# Nanobody edits at the interface with a Clostridioides peptidoglycan recognition protein

The target was a peptidoglycan recognition protein family member from Clostridioides, possibly one domain of it.

Target sequence: MVDIIKMLTKKKCYPNKNNAKFIVIHETDNEDKGADAKRHAQALNNGNLEASVHYYVDDKVIYQTLDHKDGAWAVGKSYGTALVAGVTNYNSINIEICVNRDGNYTKARQNAIDLTRKLMKDLNISADKVIRHYDAKKNIVLVRCLIIQNYG

Starting nanobody, numbered sequentially like the target: QVQLQESGGGLVQAGDSLRLSCTTSGSTFRIRSRGWFRQAPGEEREFGASIHRNGFINYADSVKGRFTISRDNAKNTVYLQMNSLKAEDTAVYYCAARSRGGGLTAESFEYWGQGTQVTVSS

The two are predicted to dock like this:
């Protein structure tokens, strides 16, 4: 598994309000060249992002931006009501896959899978609690992460 | 049908500040990034700054530290605060937008405003 680098912030979070029972996988929605995990972690730390997550993942590295005990600004409010019932900002670990055009998305996705499996073990979270959050206003297709359930 | 309208240009002295505004109208929900380019006489349009709808910001090295991009989503407006202006900042400043990802070149941006003149006298 690629390195996990900590760049923790208290911006855009609910301090000490998280009891992790779900893992939610997002994409950054930013295909810009250079929009990798480090740059997103820096942007969150500078207060420049409107949302937050616990991890940014690209094809080369993973950045942890929130302590697991802190709730993220990641689910529910930006994309309608299409999450699995019971998933909140107060009970989830949120992972965001970078989709920058100069990155290898297939490898970035694999790095996110590897991180998810580590977190599932460390936090005792079963595969049915791993959720993929699609940013598809009114076009939600999947709410469960097929990547983790033996999806190659 | 996305329309961009710049305002705030003018003539200033070196060392002064200016704030440019760009209001977006039309089908704005598809816009992923908005930004500012500039064009001096006889030159190509040069990237200045951009902000992605998720808040991610890029600056050209030539303006980093002096220019700040910001936005007001309720007003569909992007701002460029230009501090410590220099004569070499003299250019027509264009607001630009795109609905897809890309590099930091004019060719990657789809929608353009009419431009606003910024002139910095020394």
């Amino acid at each position: 598994m690629v390195d996990i680098i900590k760049m923790l912030t208290k911006k855009k979070c609910y301090p000490n309000k998280n009891n992790a029972k779900f893992i939610v996988i997002h994409e950054t929605d930013n295909e810009d060249k250079g929009a990798d995990a480090k740059r997103h972690a820096q942007a969150l730390n500078n207060g420049n992002l409107e949302a937050s997550v616990h991890y940014y993942v690209d094809d080369k590295v993973i950045y942890q931006t929130l302590d697991h005990k802190d709730g993220a600004w990641a689910v529910g409010k930006s994309y309608g009501t299409a999450l699995v019932a019971g998933v909140t900002n107060y009970n989830s670990i949120n992972i965001e896959i970078c989709v920058n055009r100069d990155g290898n998305y297939t490898k970035a996705r694999q790095n996110a899978i590897d991180l998810t499996r580590k977190l599932m073990k460390d936090l005792n979270i079963s595969a049915d609690k791993v959720i993929r959050h699609y940013d598809a206003k009114k076009n939600i297709v999947l709410v469960r992460c097929l990547i983790i359930q033996n999806y190659g | 049908q996305v329309q961009l309208q710049e305002s705030g240009g003018g003539l200033v002295q070196a060392g002064d500040s200016l704030r440019l505004s760009c209001t977006t109208s039309g089908s704005t929900f598809r816009i992923r990034s908005r930004g500012w380019f500039r064009q001096a006489p006889g030159e190509e349009r040069e990237f200045g700054a951009s902000i992605h709808r998720n808040g991610f910001i890029n600056y050209a090295d030539s303006v980093k530290g002096r220019f700040t991009i910001s936005r007001d989503n309720a007003k569909n407006t992007v701002y460029l605060q230009m501090n410590s202006l220099k004569a070499e900042d003299t250019a027509v400043y264009y607001c630009a937008a795109r609905s897809r990802g890309g590099g930091l070149t004019a060719e990657s941006f789809e929608y353009w405003g009419q431009g606003t003149q910024v002139t910095v006298s020394s």

All structures and binding effects described here were computed rather than measured, and they may be mistaken.

## Positions along the three CDR loops

The first variant carried His52Phe in CDR2, where the histidine had hydrogen-bonded to the backbone of target Asp29 and rested against Asn30. The edit was predicted to lower affinity sharply, and no reliable binding pose emerged. Phenylalanine cannot make that hydrogen bond, which may have mattered in the starting design.

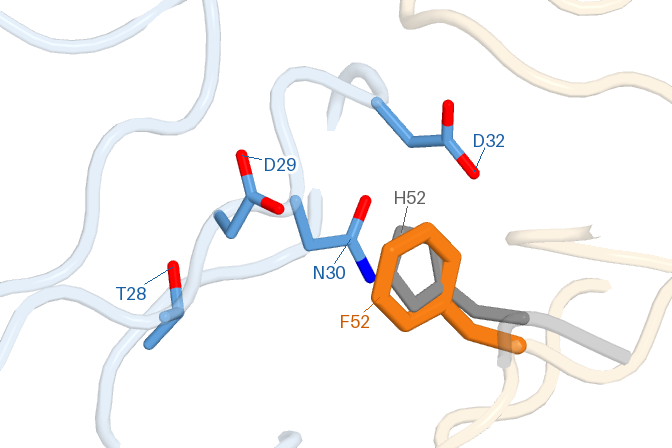
His52Phe beside target Thr28, Asp29, Asn30 and Asp32, with the old side chain gray, the new one orange and the target's residues blue. Throughout, dashed lines are the polar contacts of just the one model drawn; the text counts only contacts that most of the models share.

Gly103Asp/Ser108Glu placed two acids in CDR3. Gly103 had only grazed target Lys33 and Arg101, and Ser108 had made no lasting contact. Binding was expected to decrease relative to the working design. Neither acid found a firm partner, and binder Asn54 lost its backbone hydrogen bond to target Glu50, so the added charge seemed to gain nothing.

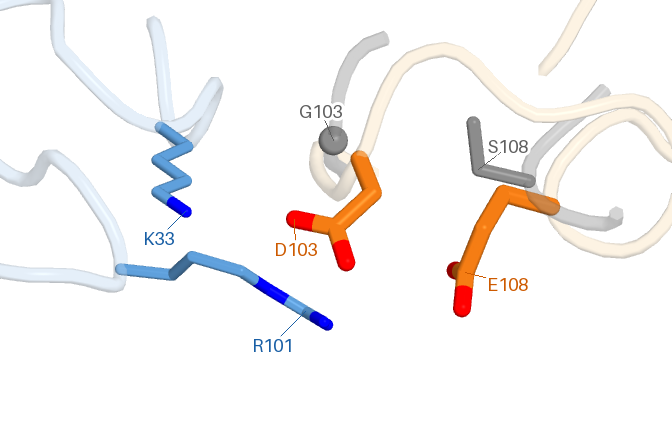
Gly103Asp/Ser108Glu with target Lys33 and Arg101.

Ser33His enlarged a CDR1 residue that had lain at the edge of contact with target Asp32. With this edit, modelled binding weakened. The histidine nevertheless hydrogen-bonded to target Asn30 and Asp32 and packed against the latter, while binder Arg32 settled against target Asp29. These added contacts did not explain the decline.

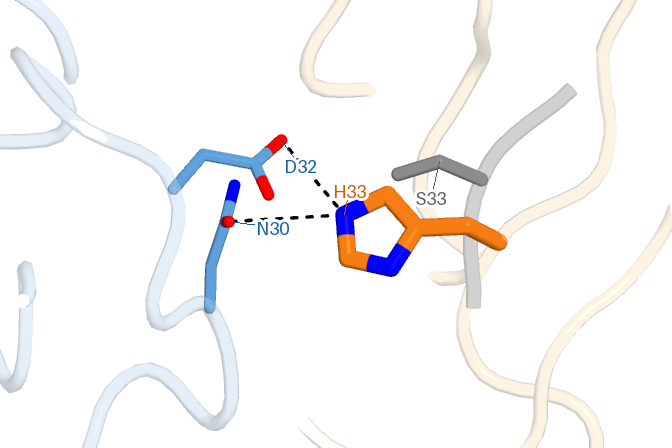
Ser33His with target Asn30 and Asp32.

Arg98Gln/Gly102Trp altered two CDR3 contacts: the salt bridge from Arg98 to target Asp32, and the hydrogen bond between the backbones of Gly102 and target Lys33. Predicted affinity came out far behind that of the working design, and the complex could not be placed with confidence. Either the lost charge or the bulky indole at a close backbone contact could have been responsible.

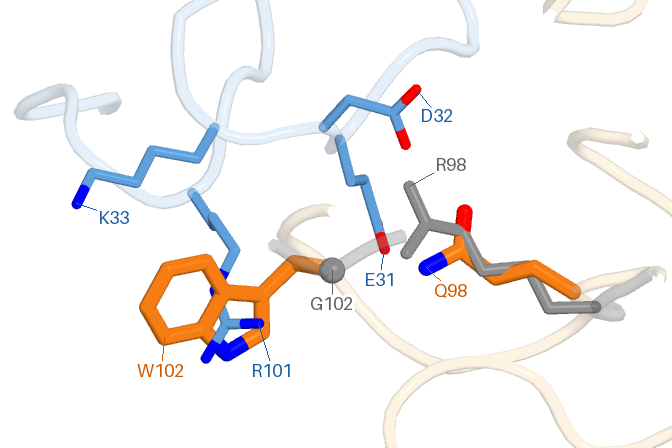
Arg98Gln/Gly102Trp laid onto the earlier design's pose, with target Glu31, Asp32, Lys33 and Arg101.

Asn54Leu replaced a CDR2 residue that had hydrogen-bonded to the backbone of target Thr28 and, through its own backbone, to that of Glu50. The computed verdict was severe impairment, with no dependable pose. A branched, nonpolar side chain was probably a poor fit so close to the target's polar backbone.

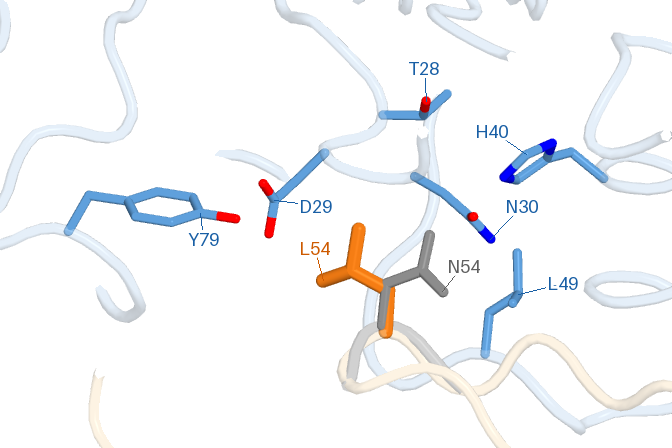
Asn54Leu laid onto the earlier design's pose, with target Thr28, Asp29, Asn30, His40, Leu49 and Tyr79.

Ser108Glu was then made alone, at a position that had no stable contact with the target. Engagement was predicted to be roughly preserved. The glutamate merely brushed target Arg101, and binder Asn54 again lost its backbone bond to target Glu50. The earlier decline with Gly103Asp/Ser108Glu therefore seemed to involve the aspartate or the combination, rather than the glutamate alone.

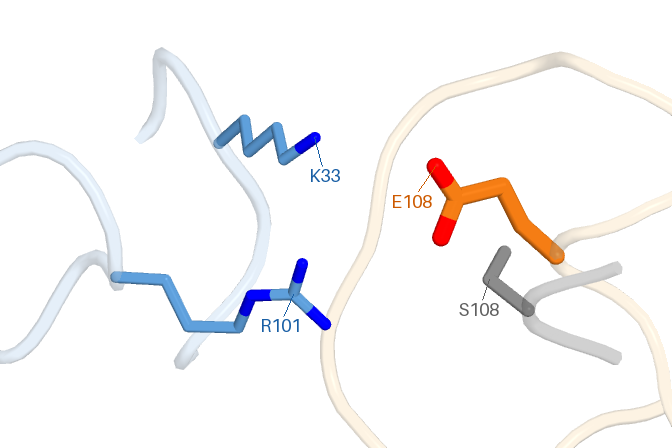
Ser108Glu with target Lys33 and Arg101.

Gly103Asp/Leu104Phe changed the glycine that skimmed target Lys33 and Arg101, together with a leucine that had no steady partner. The pair raised predicted affinity, and this variant became the working design. Asp103 remained peripheral, whereas Phe104 packed against target Asp32. An aromatic face covering the target loop was a plausible source of the gain, although Leu104Phe was never tested alone.

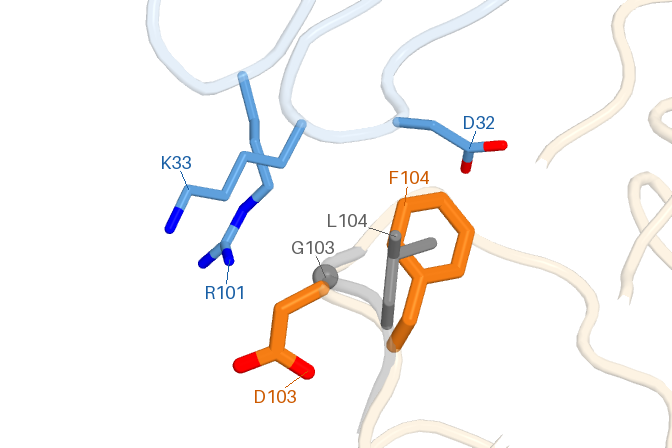
Gly103Asp/Leu104Phe with target Asp32, Lys33 and Arg101.

## CDR2 and its neighbours along the target loops

Asn54Ser shortened the residue that had bonded to the backbones of target Thr28 and Glu50. Binding was expected to increase relative to the working design, and the edit was carried forward. Serine kept the backbone bond to target Glu50 but gave up the one to Thr28. That bond was apparently dispensable, and a smaller polar side chain may have let the loop seat more comfortably.

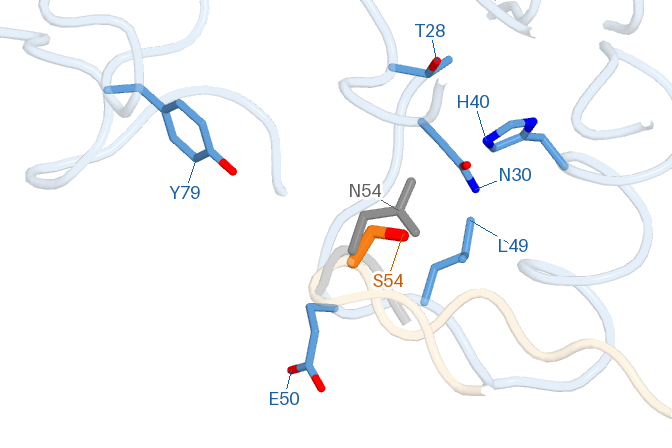
Asn54Ser with target Thr28, Asn30, His40, Leu49, Glu50 and Tyr79.

In Arg32Ile/Gly55Glu, the CDR1 arginine had formed a salt bridge with target Asp29, and the CDR2 glycine had lightly touched target Asn48, Leu49 and Glu50. Modelled binding weakened greatly. Ile32 made no lasting contact, and Glu55 pressed against the like-charged target Glu50, which lost both its backbone bond to binder Ser54 and its salt bridge to framework Arg71. Removing a positive charge and adding a negative one probably both worked against this acidic surface, but their shares could not be separated.

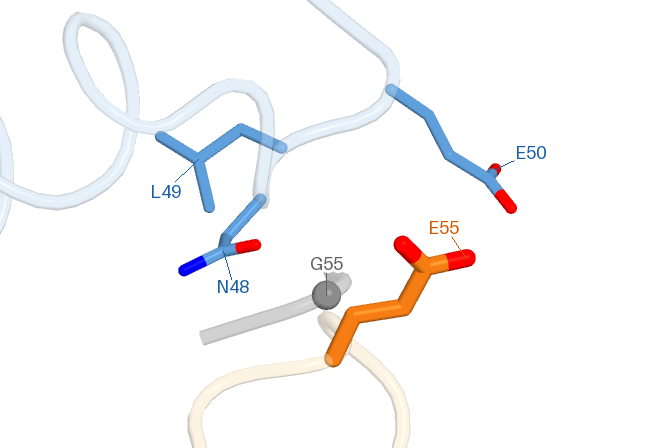
Gly55Glu with target Asn48, Leu49 and Glu50.

Asn58Arg replaced a CDR2 residue that had hydrogen-bonded to Arg39 in a target helix. Its computed affinity fell well behind that of the working design. The new arginine reached the backbone of target Lys33 but lay close to Arg39. A hydrogen bond had thus likely been traded for repulsion, which suggested that positive charge did not suit every part of the site.

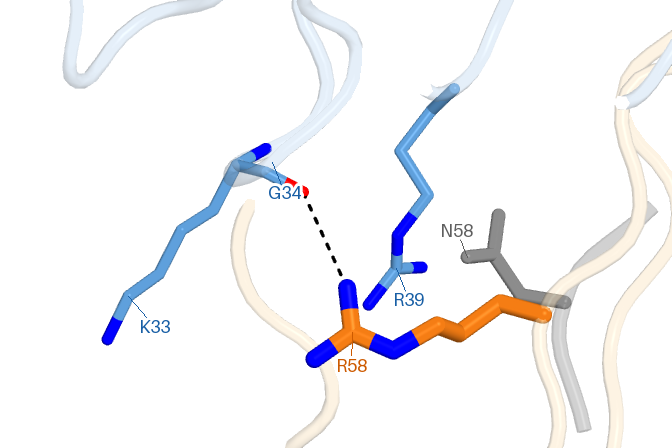
Asn58Arg with target Lys33, Gly34 and Arg39.

Arg98Lys/Gly102Tyr returned to the arginine that paired with target Asp32 and to the glycine, whose backbone by now bonded to both Asp32 and Lys33. The predicted verdict was a large impairment, and no trustworthy pose was found. Because lysine retained the positive charge, suspicion fell on the tyrosine, though the shorter reach of lysine could also have contributed.

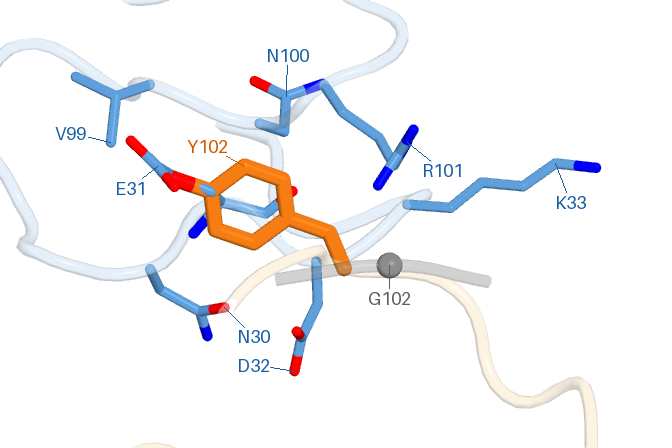
Gly102Tyr laid onto the earlier design's pose, with target Asn30, Glu31, Asp32, Lys33, Val99, Asn100 and Arg101.

His52Phe/Ile57Met combined two CDR2 edits. His52 had bonded to the backbone of target Asp29 and packed on Asp29 and Asn30, while Ile57 had lain against target Asn48 and bonded through its backbone to Arg39. Engagement was predicted to be enhanced, and the variant became the working design.

Phe52 kept the packing without the hydrogen bond, and Met57 kept both contacts of the isoleucine. Elsewhere, binder Asn58 gained a hydrogen bond to target Asp32, framework Asn73 gained one to target Glu50, and binder Arg100 formed a salt bridge with target Glu31, suggesting a small resettling of the interface. His52Phe alone had fared very poorly in the starting design, so its effect appeared to depend on Met57, on the edits adopted in between, or on both.

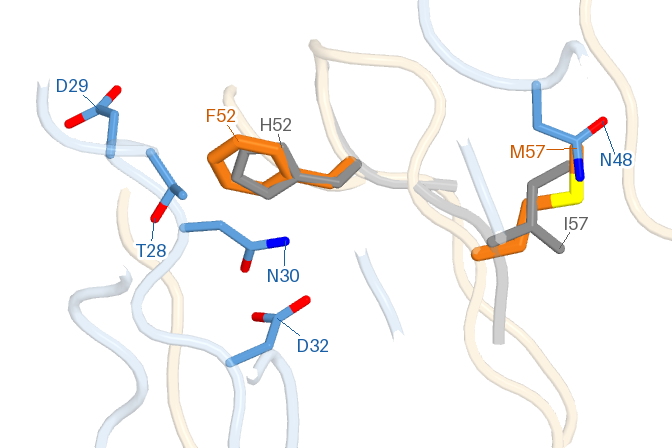
His52Phe/Ile57Met with target Thr28, Asp29, Asn30, Asp32 and Asn48.

Ser54Asn/Ser108Glu restored the original asparagine where serine had bonded to the backbone of target Glu50, and added an acid at the unengaged position 108. The pair lowered predicted affinity. Asn54 kept the backbone bond and Glu108 formed a salt bridge with target Arg101, but binder Arg100 lost its bridge to target Glu31. Since Ser108Glu had earlier been neutral and serine had outperformed asparagine, the reversal at position 54 was the likelier cause.

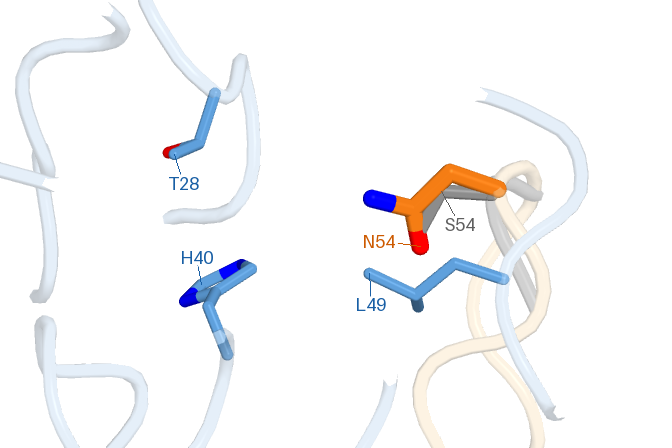
Ser54Asn with target Thr28, His40 and Leu49.

## Backbone contacts and packing in CDR3 and CDR2

Gly102Ala/Asp103Glu added one carbon to each of two residues: the glycine bonded to target Asp32 and Lys33, and the aspartate lying loosely by Lys33 and Arg101. Binding was expected to decrease steeply, and the model gave no convincing pose. Even a methyl group may have been too much at position 102, although an effect of the longer acid could not be excluded.

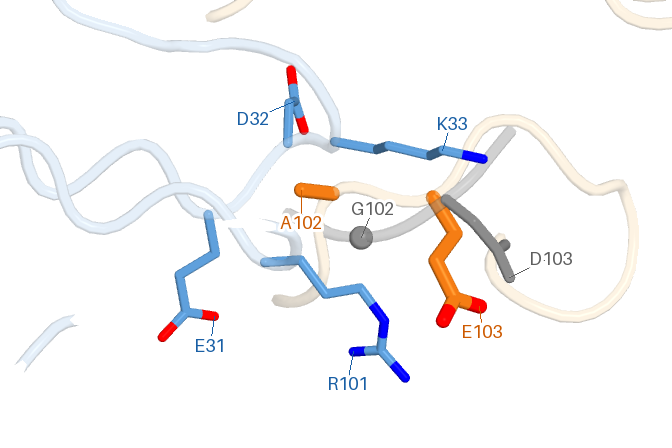
Gly102Ala/Asp103Glu laid onto the earlier design's pose, with target Glu31, Asp32, Lys33 and Arg101.

Gly102Tyr was next made alone, at the same backbone contact with target Asp32 and Lys33. Modelled binding weakened drastically, again without a credible pose. Replacing this glycine was therefore enough to cause a large predicted loss. The close approach to the target probably left no room for a side chain, or required a backbone conformation that only glycine readily adopts.

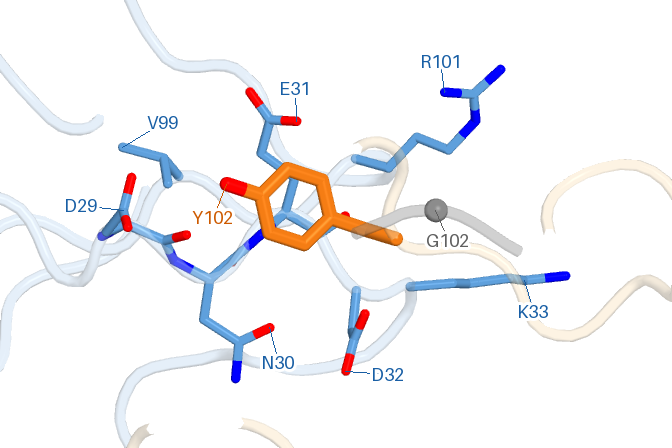
Gly102Tyr laid onto the earlier design's pose, with target Asp29, Asn30, Glu31, Asp32, Lys33, Val99 and Arg101.

Gly55Gln/Phe104Gln changed the glycine that skirted target Asn48 and Leu49, along with the ring that covered target Asp32 and Lys33. Predicted affinity came out far behind that of the working design, and the binder could not be positioned reliably. Crowding at position 55, lost aromatic packing at position 104, or both could have accounted for this.

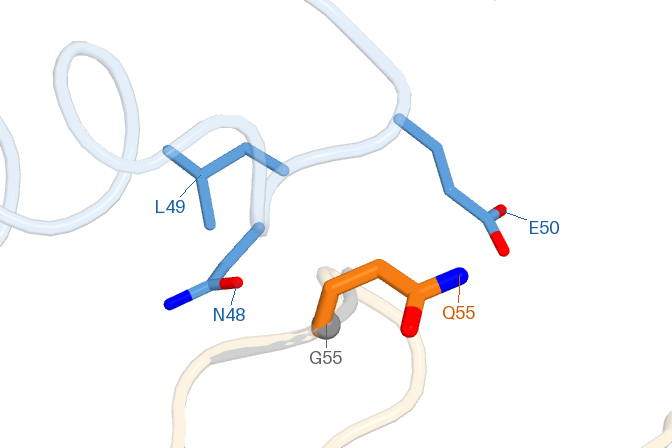
Gly55Gln laid onto the earlier design's pose, with target Asn48, Leu49 and Glu50.

Ser54Tyr put a large ring on the residue that bonded to the backbone of target Glu50. The computed verdict was impairment. The backbone bond survived, and the ring packed against target Tyr79. That contact may have helped tyrosine hold a pose where leucine had not, but it did not appear to repay the added bulk.

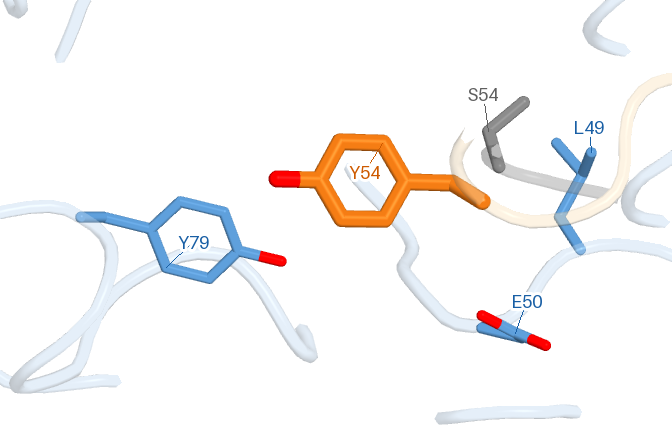
Ser54Tyr with target Leu49, Glu50 and Tyr79.

Phe52Tyr/Gly102Arg added a hydroxyl to the ring packed on target Asp29 and Asn30, and a long basic side chain to the glycine bonded to target Asp32 and Lys33. Engagement was predicted to be severely impaired, with no secure pose. The result matched every other variant that replaced Gly102, so it said little about tyrosine at position 52.

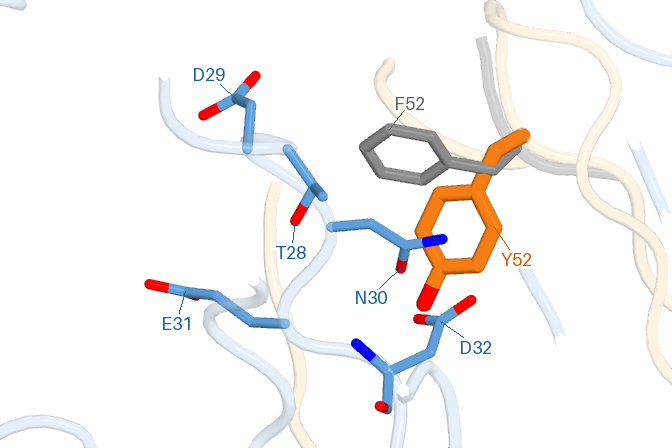
Phe52Tyr laid onto the earlier design's pose, with target Thr28, Asp29, Asn30, Glu31 and Asp32.

## The interface as a whole

The best design overall carried His52Phe/Asn54Ser/Ile57Met/Gly103Asp/Leu104Phe. It was predicted to bind far better than the starting nanobody, and its interface was modelled with confidence.

Final sequence: QVQLQESGGGLVQAGDSLRLSCTTSGSTFRIRSRGWFRQAPGEEREFGASIFRSGFMNYADSVKGRFTISRDNAKNTVYLQMNSLKAEDTAVYYCAARSRGGDFTAESFEYWGQGTQVTVSS

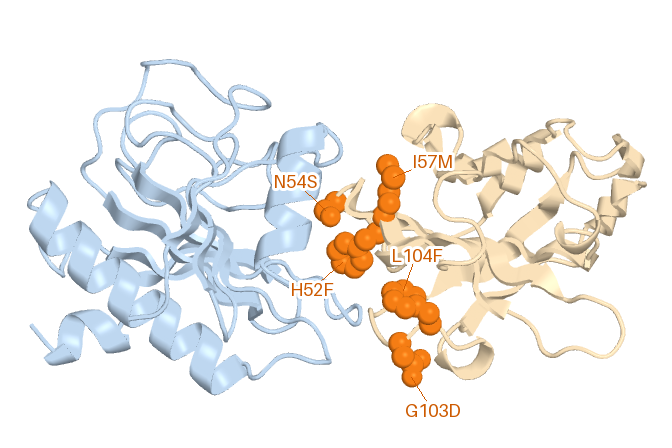
The whole final complex, with the target pale blue, the binder pale orange and the side chains that differ from the start shown as orange spheres.

The predictions favored a binder that met the target's acids with basic side chains. Binder Arg32, Arg100, Arg98 and Arg71 paired with target Asp29, Glu31, Asp32 and Glu50, respectively, although none of these arginines was tested by a single edit. Neutral polar residues completed the network, with binder Asn58 bonding to target Asp32 and Arg39, and binder Asn73 to target Glu50.

Packing came from aromatic and other nonpolar side chains. Binder Phe104 covered target Asp32 and Lys33, the unedited Phe56 lay on target Ala35, Arg39 and His40, and Met57 met target Asn48. Binder Phe52 rested on target Asp29 and Asn30, but was favored only in the company of other edits.

Where the backbones met, the predictions favored small residues: glycine at binder position 102 above all, serine at 54, and probably glycine at 55. They disfavored any tested side chain at 102, bulk at 54, histidine at 33 and a positive charge beside target Arg39, and probably also an acid beside target Glu50. Acids at binder positions 103 and 108 showed no clear predicted benefit of their own, and additional contacts alone did not guarantee a better design.